The target is a lactococcin 972 family bacteriocin from Actinomycetes.

Target sequence: MKTWITRTGAALAAGALPAVSAATQAQALTKSGTHTCDAGGGHVGLRAEQQLLGHTMHFNVGGKTHMVSQRYSYGFNSGLRMTQNWTASSESLLLSGTYGYCYYPY

Starting antibody Fv, numbered sequentially along each chain: VH: EVQLVESGGGLMRPGGSLKLSCAASGFTFSKSRMSWVRQTPEKRLEWVAYIDSESLLIYYADTEKGRFTISRDNAKNTLYLQLSSLKIEDTAMYYCVREPNYEYDKIYWGQGTSVTVSS VL: DIKMTQSPSSMYASLGERVTFTCKASQDVTQFLSWFQQRPGKSPKTLIYRASRLMDGVPSRFSGSGSGQDYSLTISSLEYEDMGVYFCLQDFILPYTFGGGTKLELK

Predicted starting complex, target first:
Amino acid sequence: MKTWITRTGAALAAGALPAVSAATQAQALTKSGTHTCDAGGGHVGLRAEQQLLGHTMHFNVGGKTHMVSQRYSYGFNSGLRMTQNWTASSESLLLSGTYGYCYYPY
Amino acid sequence: EVQLVESGGGLMRPGGSLKLSCAASGFTFSKSRMSWVRQTPEKRLEWVAYIDSESLLIYYADTEKGRFTISRDNAKNTLYLQLSSLKIEDTAMYYCVREPNYEYDKIYWGQGTSVTVSS
Amino acid sequence: DIKMTQSPSSMYASLGERVTFTCKASQDVTQFLSWFQQRPGKSPKTLIYRASRLMDGVPSRFSGSGSGQDYSLTISSLEYEDMGVYFCLQDFILPYTFGGGTKLELK
């Protein structure tokens, strides 16, 4: 299983976050999934693509985090192997260029 | 299997307009990220335009300077490129290209359609 | 913009030789790099995606490697049908950009 487009149901997605505009928009602006790199040495990475340039993309792969501003897209290499859960988020809408991948450092 | 078939190219005079089409089959077009790429007579490859699966992010090469419009019709599995204010420098073979996403990680090229701009 | 530099611009090789193409990016492209073959009169054909993954139907004599800014494509034993021009593409950061290509000719 590569990627699930997860919009938290009414209980979580319905503006439950306290940080007003950013948190409310962030609930609709999260993508999550699981990515597996085979035992042959692949490391899990996460690419994110956002609609609007002026926002920060946040990456989480297996607890390793990163953030990038002033880009429509970016790829974060976690260094973690095997199967990892990932989450990308932004104040901007995340697009179909958001997905997990395998990275081979050598 | 994956097929990308471009059409609509031809011979034009400078200042003219032309609309290119790319018919897609063999994959779920509505989930795909797409680009137009051109190859000049000098054989240089130049990326022209990008569109995400829902037309929410559209990005053009600086060389177009607002003369081209990329669009898509997901119901018809068709990608478009509207060329306007054509210049001799726009002479090229134009290709439709499928970009990777979470479901489709491979890059595929179409067959190309020829655009010639001459006076 | 990320500049992609391919060298050499052309090379000559004999059948059965090992041939290596190089592609250097002006910044880290995180293996968002593809290799394409173009035979005379044909459209480009993807050989390698994600720096090292073979497209279906591509012979195993082709392999790709690299990370960061430095990438290579290798043909382990050159065959006559391998003549053409080889291009690299980064699709990491918009605008996406191509290398200038390397023409492979029979010696």
């Amino acid at each position: 299983m590569k990627t699930w487009i997860t919009r938290t149901g009414a209980a979580l997605a319905a503006g439950a976050l306290p940080a007003v505009s950013a948190a409310t928009q962030a609930q609709a602006l999260t993508k999550s999934g699981t990515h597996t790199c085979d035992a042959g040495g692949g490391h899990v990475g996460l690419r994110a693509e956002q609609q609007l340039l002026g926002h920060t993309m946040h990456f989480n792969v297996g607890g390793k985090t990163h953030m990038v501003s002033q880009r429509y897209s970016y790829g974060f290499n976690s260094g973690l192997r095997m199967t990892q859960n990932w989450t990308a988020s932004s104040e901007s809408l995340l697009l179909s260029g958001t997905y997990g991948y395998c990275y081979y450092p050598y | 299997e994956v097929q990308l078939v471009e059409s609509g190219g031809g011979l034009m005079r400078p200042g003219g307009s032309l609309k290119l089409s790319c018919a897609a089959s063999g994959f779920t077009f509505s989930k795909s990220r797409m680009s137009w790429v051109r190859q000049t007579p000098e054989k240089r490859l130049e990326w022209v335009a990008y569109i995400d699966s829902e037309s929410l992010l559209i990005y053009y090469a600086d060389t177009e300077k607002g003369r081209f419009t990329i669009s898509r019709d997901n119901a018809k599995n068709t990608l478009y490129l509207q060329l306007s204010s054509l210049k001799i420098e726009d002479t090229a073979m134009y290709y439709c290209v499928r970009e990777p996403n979470y479901e489709y990680d491979k890059i595929y090229w179409g067959q190309g359609t020829s655009v010639t701009v001459s006076s | 913009d990320i500049k992609m530099t391919q060298s050499p611009s052309s090379m000559y090789a004999s059948l059965g030789e090992r041939v290596t193409f190089t592609c250097k990016a002006s910044q880290d492209v995180t293996q968002f790099l593809s290799w394409f073959q173009q035979r005379p009169g044909k459209s480009p054909k993807t050989l390698i995606y994600r720096a090292s993954r073979l497209m279906d139907g591509v012979p195993s004599r082709f392999s790709g490697s690299g990370s960061g800014q430095d990438y290579s494509l290798t043909i382990s034993s050159l065959e006559y049908e391998d003549m053409g021009v080889y291009f690299c593409l980064q699709d990491f950061i918009l605008p996406y950009t191509f290398g200038g290509g390397t023409k492979l000719e029979l010696k």

Every structure and binding outcome here is computed rather than measured.

When heavy L56V and L57Y are introduced into the starting design, our first template, the predicted complex is far weaker. In the template, these CDR-H2 leucines both lie against target Leu95. Heavy Leu56 also makes a backbone hydrogen bond to target Gln51, while heavy Leu57 reaches target Glu49 and Tyr72. The variant cannot be placed reliably, so a poorer fit is only an inference.

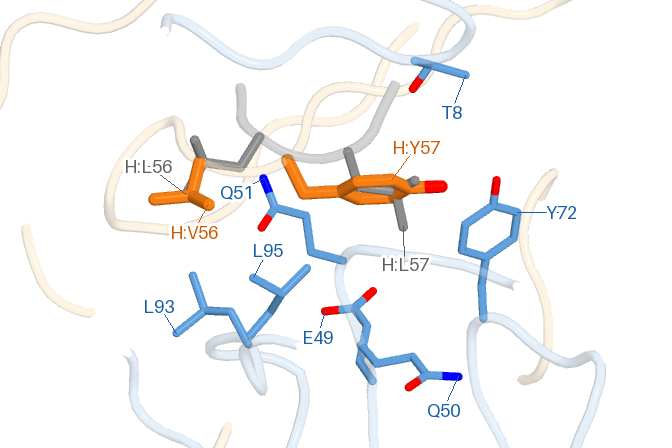
Heavy L56V and L57Y, with old side chains gray, new ones orange, and target residues including Glu49, Gln51, Tyr72 and Leu95 blue. In every panel, a dashed line is a polar contact in that particular model; only those that persist from model to model count as bonds in the text.

With heavy S53P, heavy N101T and light I93L, the binder is predicted to grip the target better. Heavy Pro53 trades serine's hydrogen bonds to target Ser96 for packing, while heavy Thr101 and light Leu93 firm up glancing contacts with target Ser96 and Arg71, respectively. Heavy Glu103 gains hydrogen bonds to target His35 and the Cys102 backbone. No single change can take the credit, and all three enter the template.

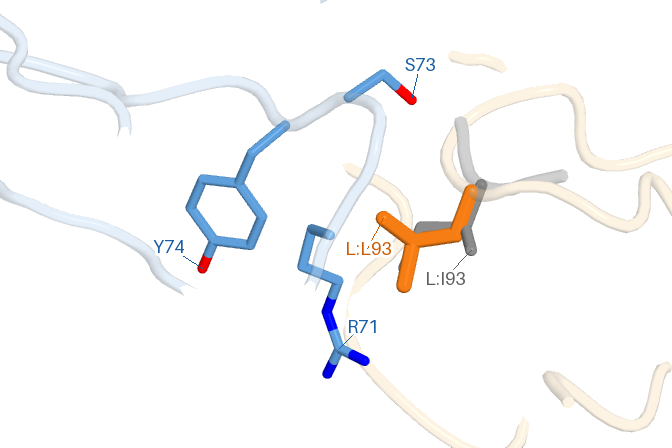
Light I93L beside target Arg71, Ser73 and Tyr74.

Heavy D52G and Y59K are expected to leave the binder holding the target far less tightly. In the template, heavy Asp52 rests against target Leu95 and heavy Tyr59 against target Tyr72. The variant has no trustworthy pose, but glycine may loosen CDR-H2, and lysine offers no aromatic face. The template stands.

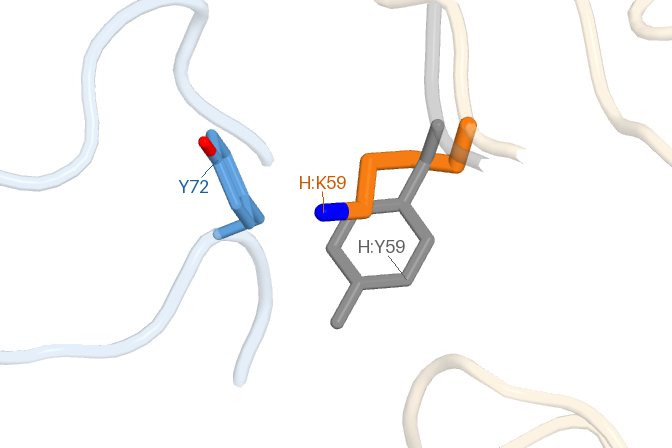
Heavy Y59K beside target Tyr72.

Heavy Y50E and L57E are flagged for a large predicted affinity loss. Both original residues touch target Glu49, with heavy Tyr50 hydrogen-bonding to it. No dependable pose emerges, though placing two carboxylates beside an acidic residue plausibly causes repulsion. Neither change is kept.

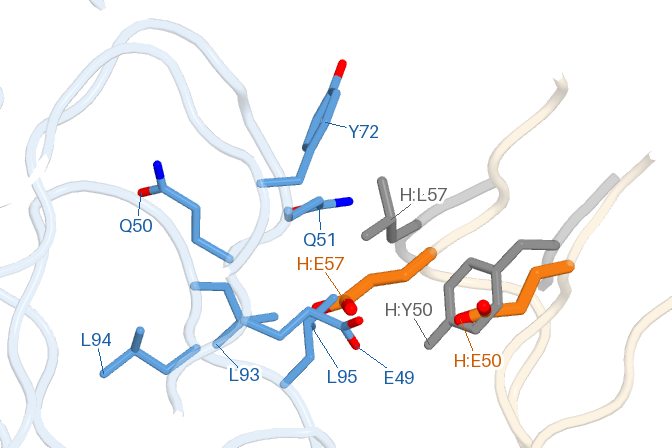
Heavy Y50E and L57E, laid onto the template's pose, near target Glu49, Gln51, Tyr72 and Leu95.

The variant with heavy R33Y, heavy Y102D and light D91T is predicted to bind far worse and is dropped. Heavy Tyr33 hydrogen-bonds to target Glu49, Ser96 and Gly97, but arginine's salt bridge to Glu49 is gone. Light Thr91 loses the backbone hydrogen bond to target Arg47, and heavy Asp102 gives up a faint contact with target Tyr99. The new hydrogen bonds apparently cannot repay these losses.

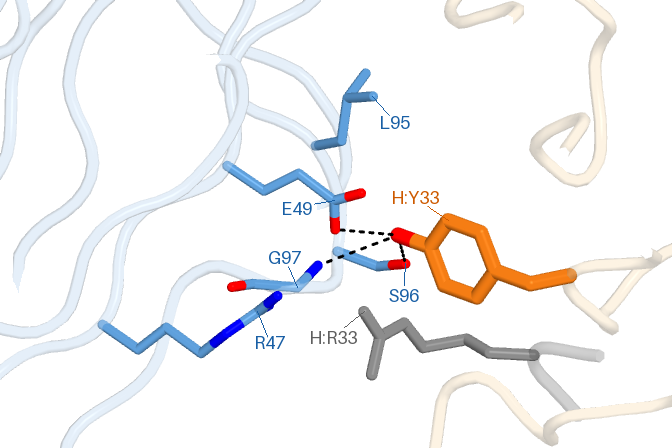
Heavy R33Y among target Arg47, Glu49, Leu95, Ser96 and Gly97.

If heavy Y102G and light T30L are applied, predicted binding goes up. Heavy position 102 in CDR-H3 only grazes target Tyr99, with or without its ring. Light position 30 in CDR-L1 moves from target Tyr103 to Gly75 and Asn77, where leucine may fill the space over a glycine. The pair enters the template, even though heavy Glu103 loses its bond to target His35 and its contact with Tyr101.

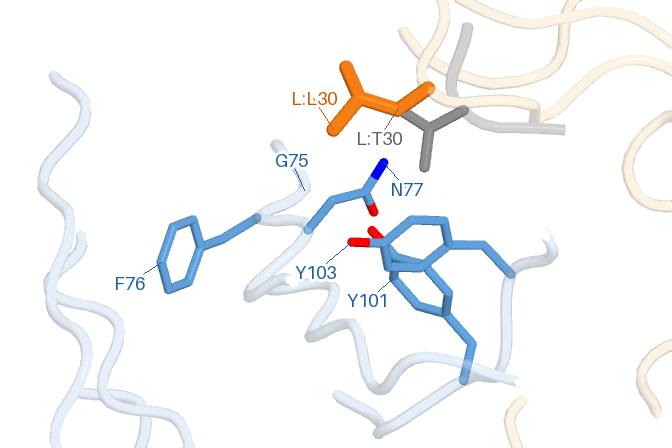
Light T30L near target Gly75, Phe76, Asn77, Tyr101 and Tyr103.

When light V29I and M55A are introduced, the modelled complex is about as tight as before. Neither position, in CDR-L1 and CDR-L2 respectively, keeps a lasting contact with the target before or after, which probably explains the indifference. The template is unchanged.

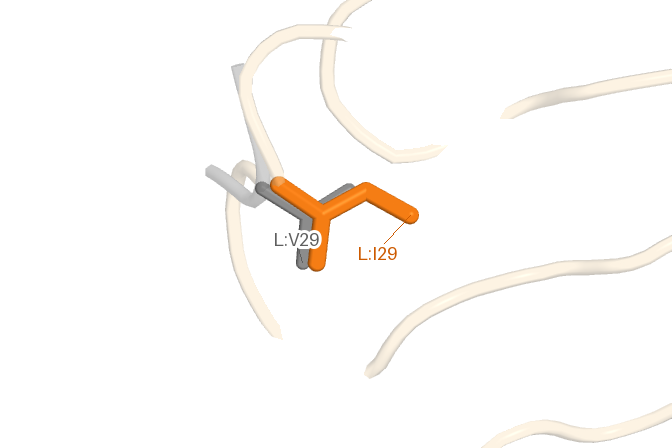
Light V29I, with no target residue close enough to draw.

With heavy L56I, heavy L57I and light S52Y, the computed grip is far worse. The binder shifts: heavy Ile56 leaves the target, heavy Ile57 keeps target Leu95 but swaps Glu49 and Tyr72 for Trp4, and heavy Tyr50 loses target Glu49. Light Tyr52 gains a contact with target Tyr104. Isoleucine is about as hydrophobic as leucine but branches nearer the backbone, so shape may be what matters in CDR-H2. The design is set aside.

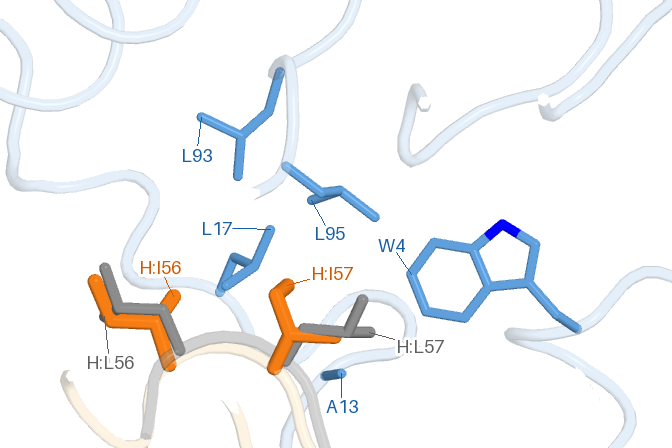
Heavy L56I and L57I near target Trp4, Leu93 and Leu95, with the old binder laid onto the new pose.

Heavy E99L and light V29I are expected to leave the binder attached about as tightly. Neither residue engages the target in either form, and removing this CDR-H3 charge brings no evident benefit here. The template stays.

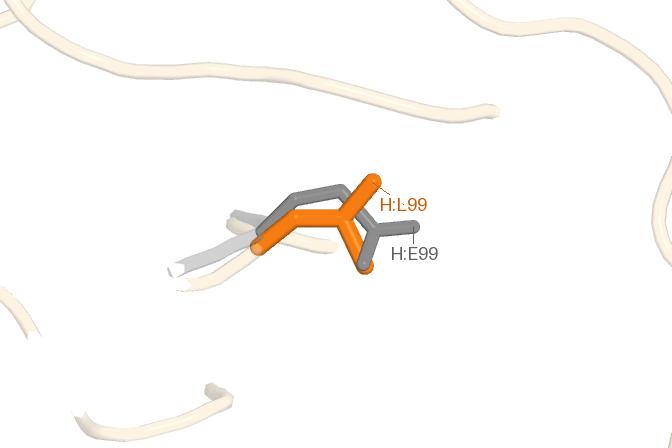
Heavy E99L, with no target residue near enough to show.

Heavy L56I, heavy Y59V and light R50H are flagged for a predicted affinity loss and are not kept. Each retains its packing partners: target Gln51 and Leu95 for heavy Ile56, Tyr72 for heavy Val59, and Tyr101 for light His50. However, the backbone hydrogen bond to target Gln51 disappears, and heavy Asp52 parts from target Leu95. Keeping the same neighbours, it seems, does not ensure the same fit.

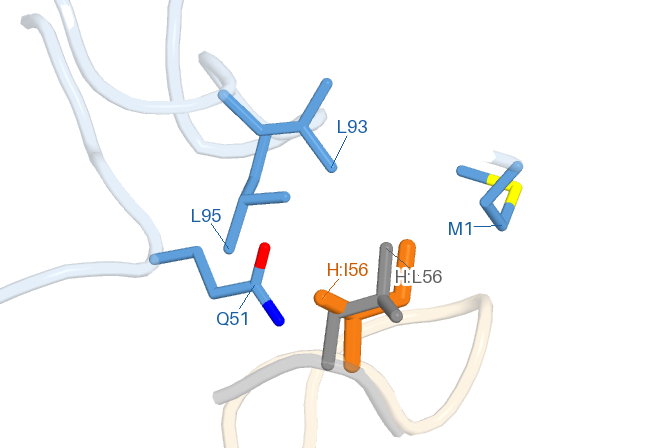
Heavy L56I near target Met1, Gln51, Leu93 and Leu95.

The variant with heavy P53L and light R53L is predicted to bind about as well, so the template holds. Heavy Leu53 meets target Ser96 as proline does, and light Leu53 loses only a marginal contact with target Tyr104. Both positions appear to have some latitude.

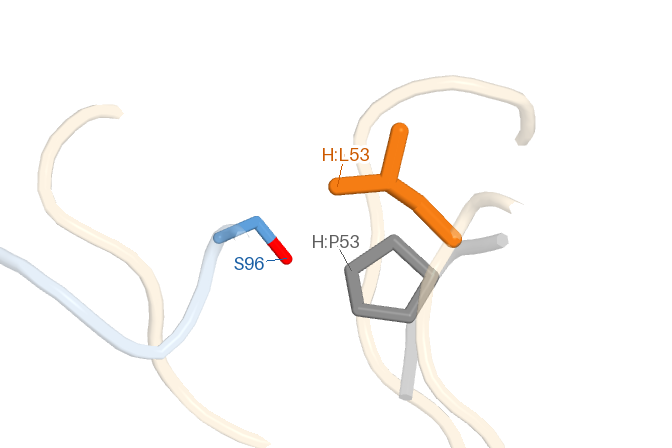
Heavy P53L beside target Ser96.

If heavy D52E and light F92G are applied, predicted binding falls steeply. The longer heavy Glu52 hydrogen-bonds to target Ser96 but brings its negative charge close to target Glu49. Light Gly92 makes backbone hydrogen bonds to target Arg47 and Ser73, yet lacks the ring that covers Tyr74 and Gly75, and the binder moves. Repulsion, lost packing or both could be responsible, and the design is discarded.

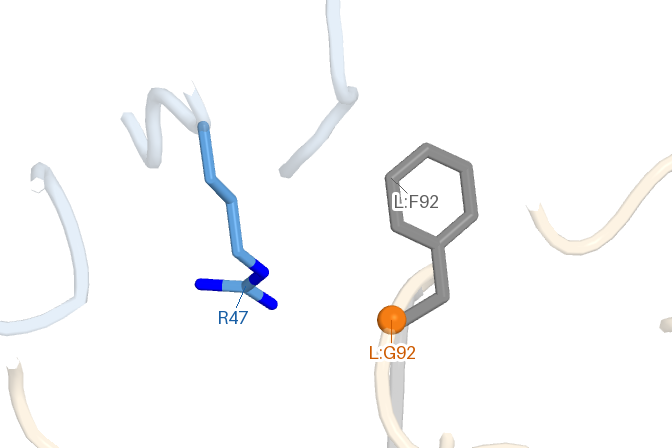
Light F92G near target Arg47, with the old binder laid onto the new pose.

When heavy Y59W and light R50Y are introduced, the predicted complex is weaker. Light Tyr50 keeps arginine's contact with target Tyr101 and adds Cys102, including a hydrogen bond to its backbone. Heavy Trp59, though, only skims target Tyr72. The larger ring may fit less well than tyrosine, but the two effects cannot be separated, and neither change is kept.

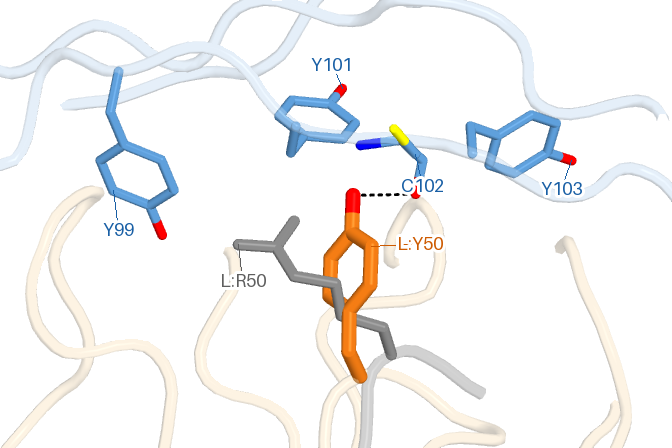
Light R50Y beside target Tyr99, Tyr101, Cys102 and Tyr103.

With light R50I and F92S, the modelled grip is far worse, and the template stands. Light Ile50 still touches target Tyr101. Light Ser92 in CDR-L3 exchanges packing against target Tyr74 and Gly75 for hydrogen bonds to Arg71 and Ser73. As with glycine, polar bonds seem a poor substitute for the ring, although each design carries a second change.

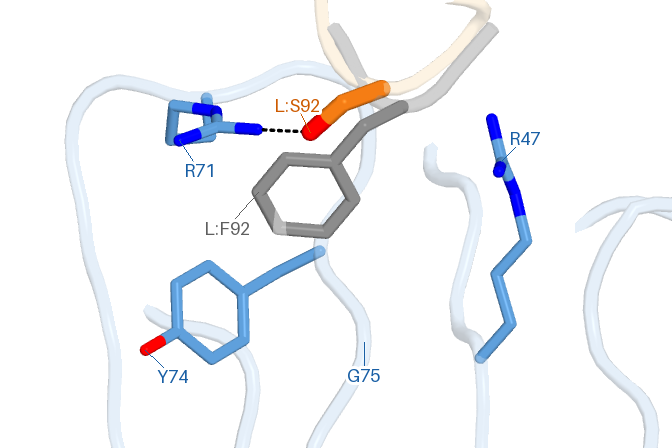
Light F92S among target Arg47, Arg71, Tyr74 and Gly75.

Heavy E99L and K106S are expected to leave the binder holding the target more tightly, and both enter the template. Neither CDR-H3 position has a stable target contact before or after, but heavy Glu103, between them, regains target His35 and Tyr101. The effect may therefore act through loop shape. Since heavy E99L is neutral alongside light V29I, heavy K106S or the combination is the likelier cause.

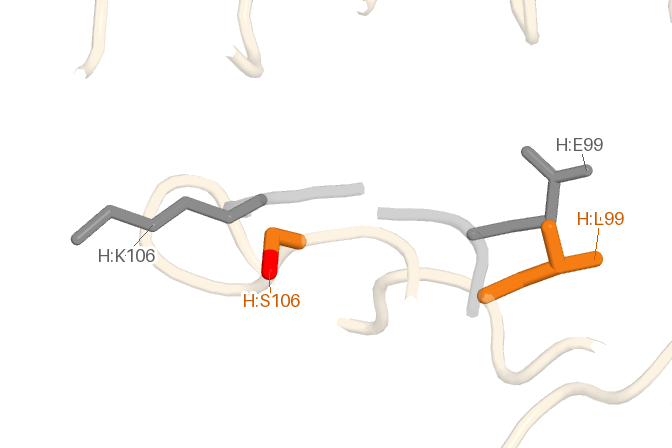
Heavy E99L and K106S, with no target residue within drawing range.

This design is the best overall and is predicted to bind far better than the start. It carries heavy S53P, E99L, N101T, Y102G and K106S, with light T30L and I93L.

Final sequence: VH: EVQLVESGGGLMRPGGSLKLSCAASGFTFSKSRMSWVRQTPEKRLEWVAYIDPESLLIYYADTEKGRFTISRDNAKNTLYLQLSSLKIEDTAMYYCVRLPTGEYDSIYWGQGTSVTVSS VL: DIKMTQSPSSMYASLGERVTFTCKASQDVLQFLSWFQQRPGKSPKTLIYRASRLMDGVPSRFSGSGSGQDYSLTISSLEYEDMGVYFCLQDFLLPYTFGGGTKLELK

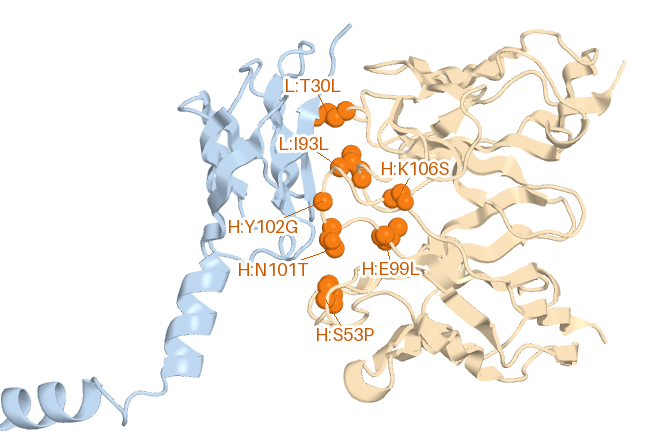
The whole final complex, with the target pale blue, the binder pale orange and side chains that differ from the start as orange spheres.

On the heavy chain, the predictions favor meeting target Glu49 with a positive charge and a hydrogen-bond donor, supplied by Arg33 and Tyr50. They favor leucines at heavy 56 and 57 around target Leu95, a short Asp52 alongside, and heavy Tyr59 against target Tyr72. CDR-H3 appears to do best when heavy Glu103 can reach target His35, Tyr101 and the Cys102 backbone.

On the light chain, the favored design places nonpolar Leu30, Phe92 and Leu93 over the target stretch from Arg71 to Gly75. Target Arg47 is held by the light Phe32 ring, the light Tyr96 hydroxyl and backbone bonds from light 91 and 92. Light Gln31, Arg50 and Ser67 supply packing and hydrogen bonds along target Tyr101 to Pro105.

The predictions disfavor more negative charge near target Glu49, beta-branched residues at heavy 56, and replacing heavy Arg33, Leu57 or Tyr59, or light Arg50 or Phe92. These lessons are inferred from changes made in groups. Together they favor preserving the salt bridge and close packing over collecting new hydrogen bonds, and seeking gains at loosely engaged loop positions.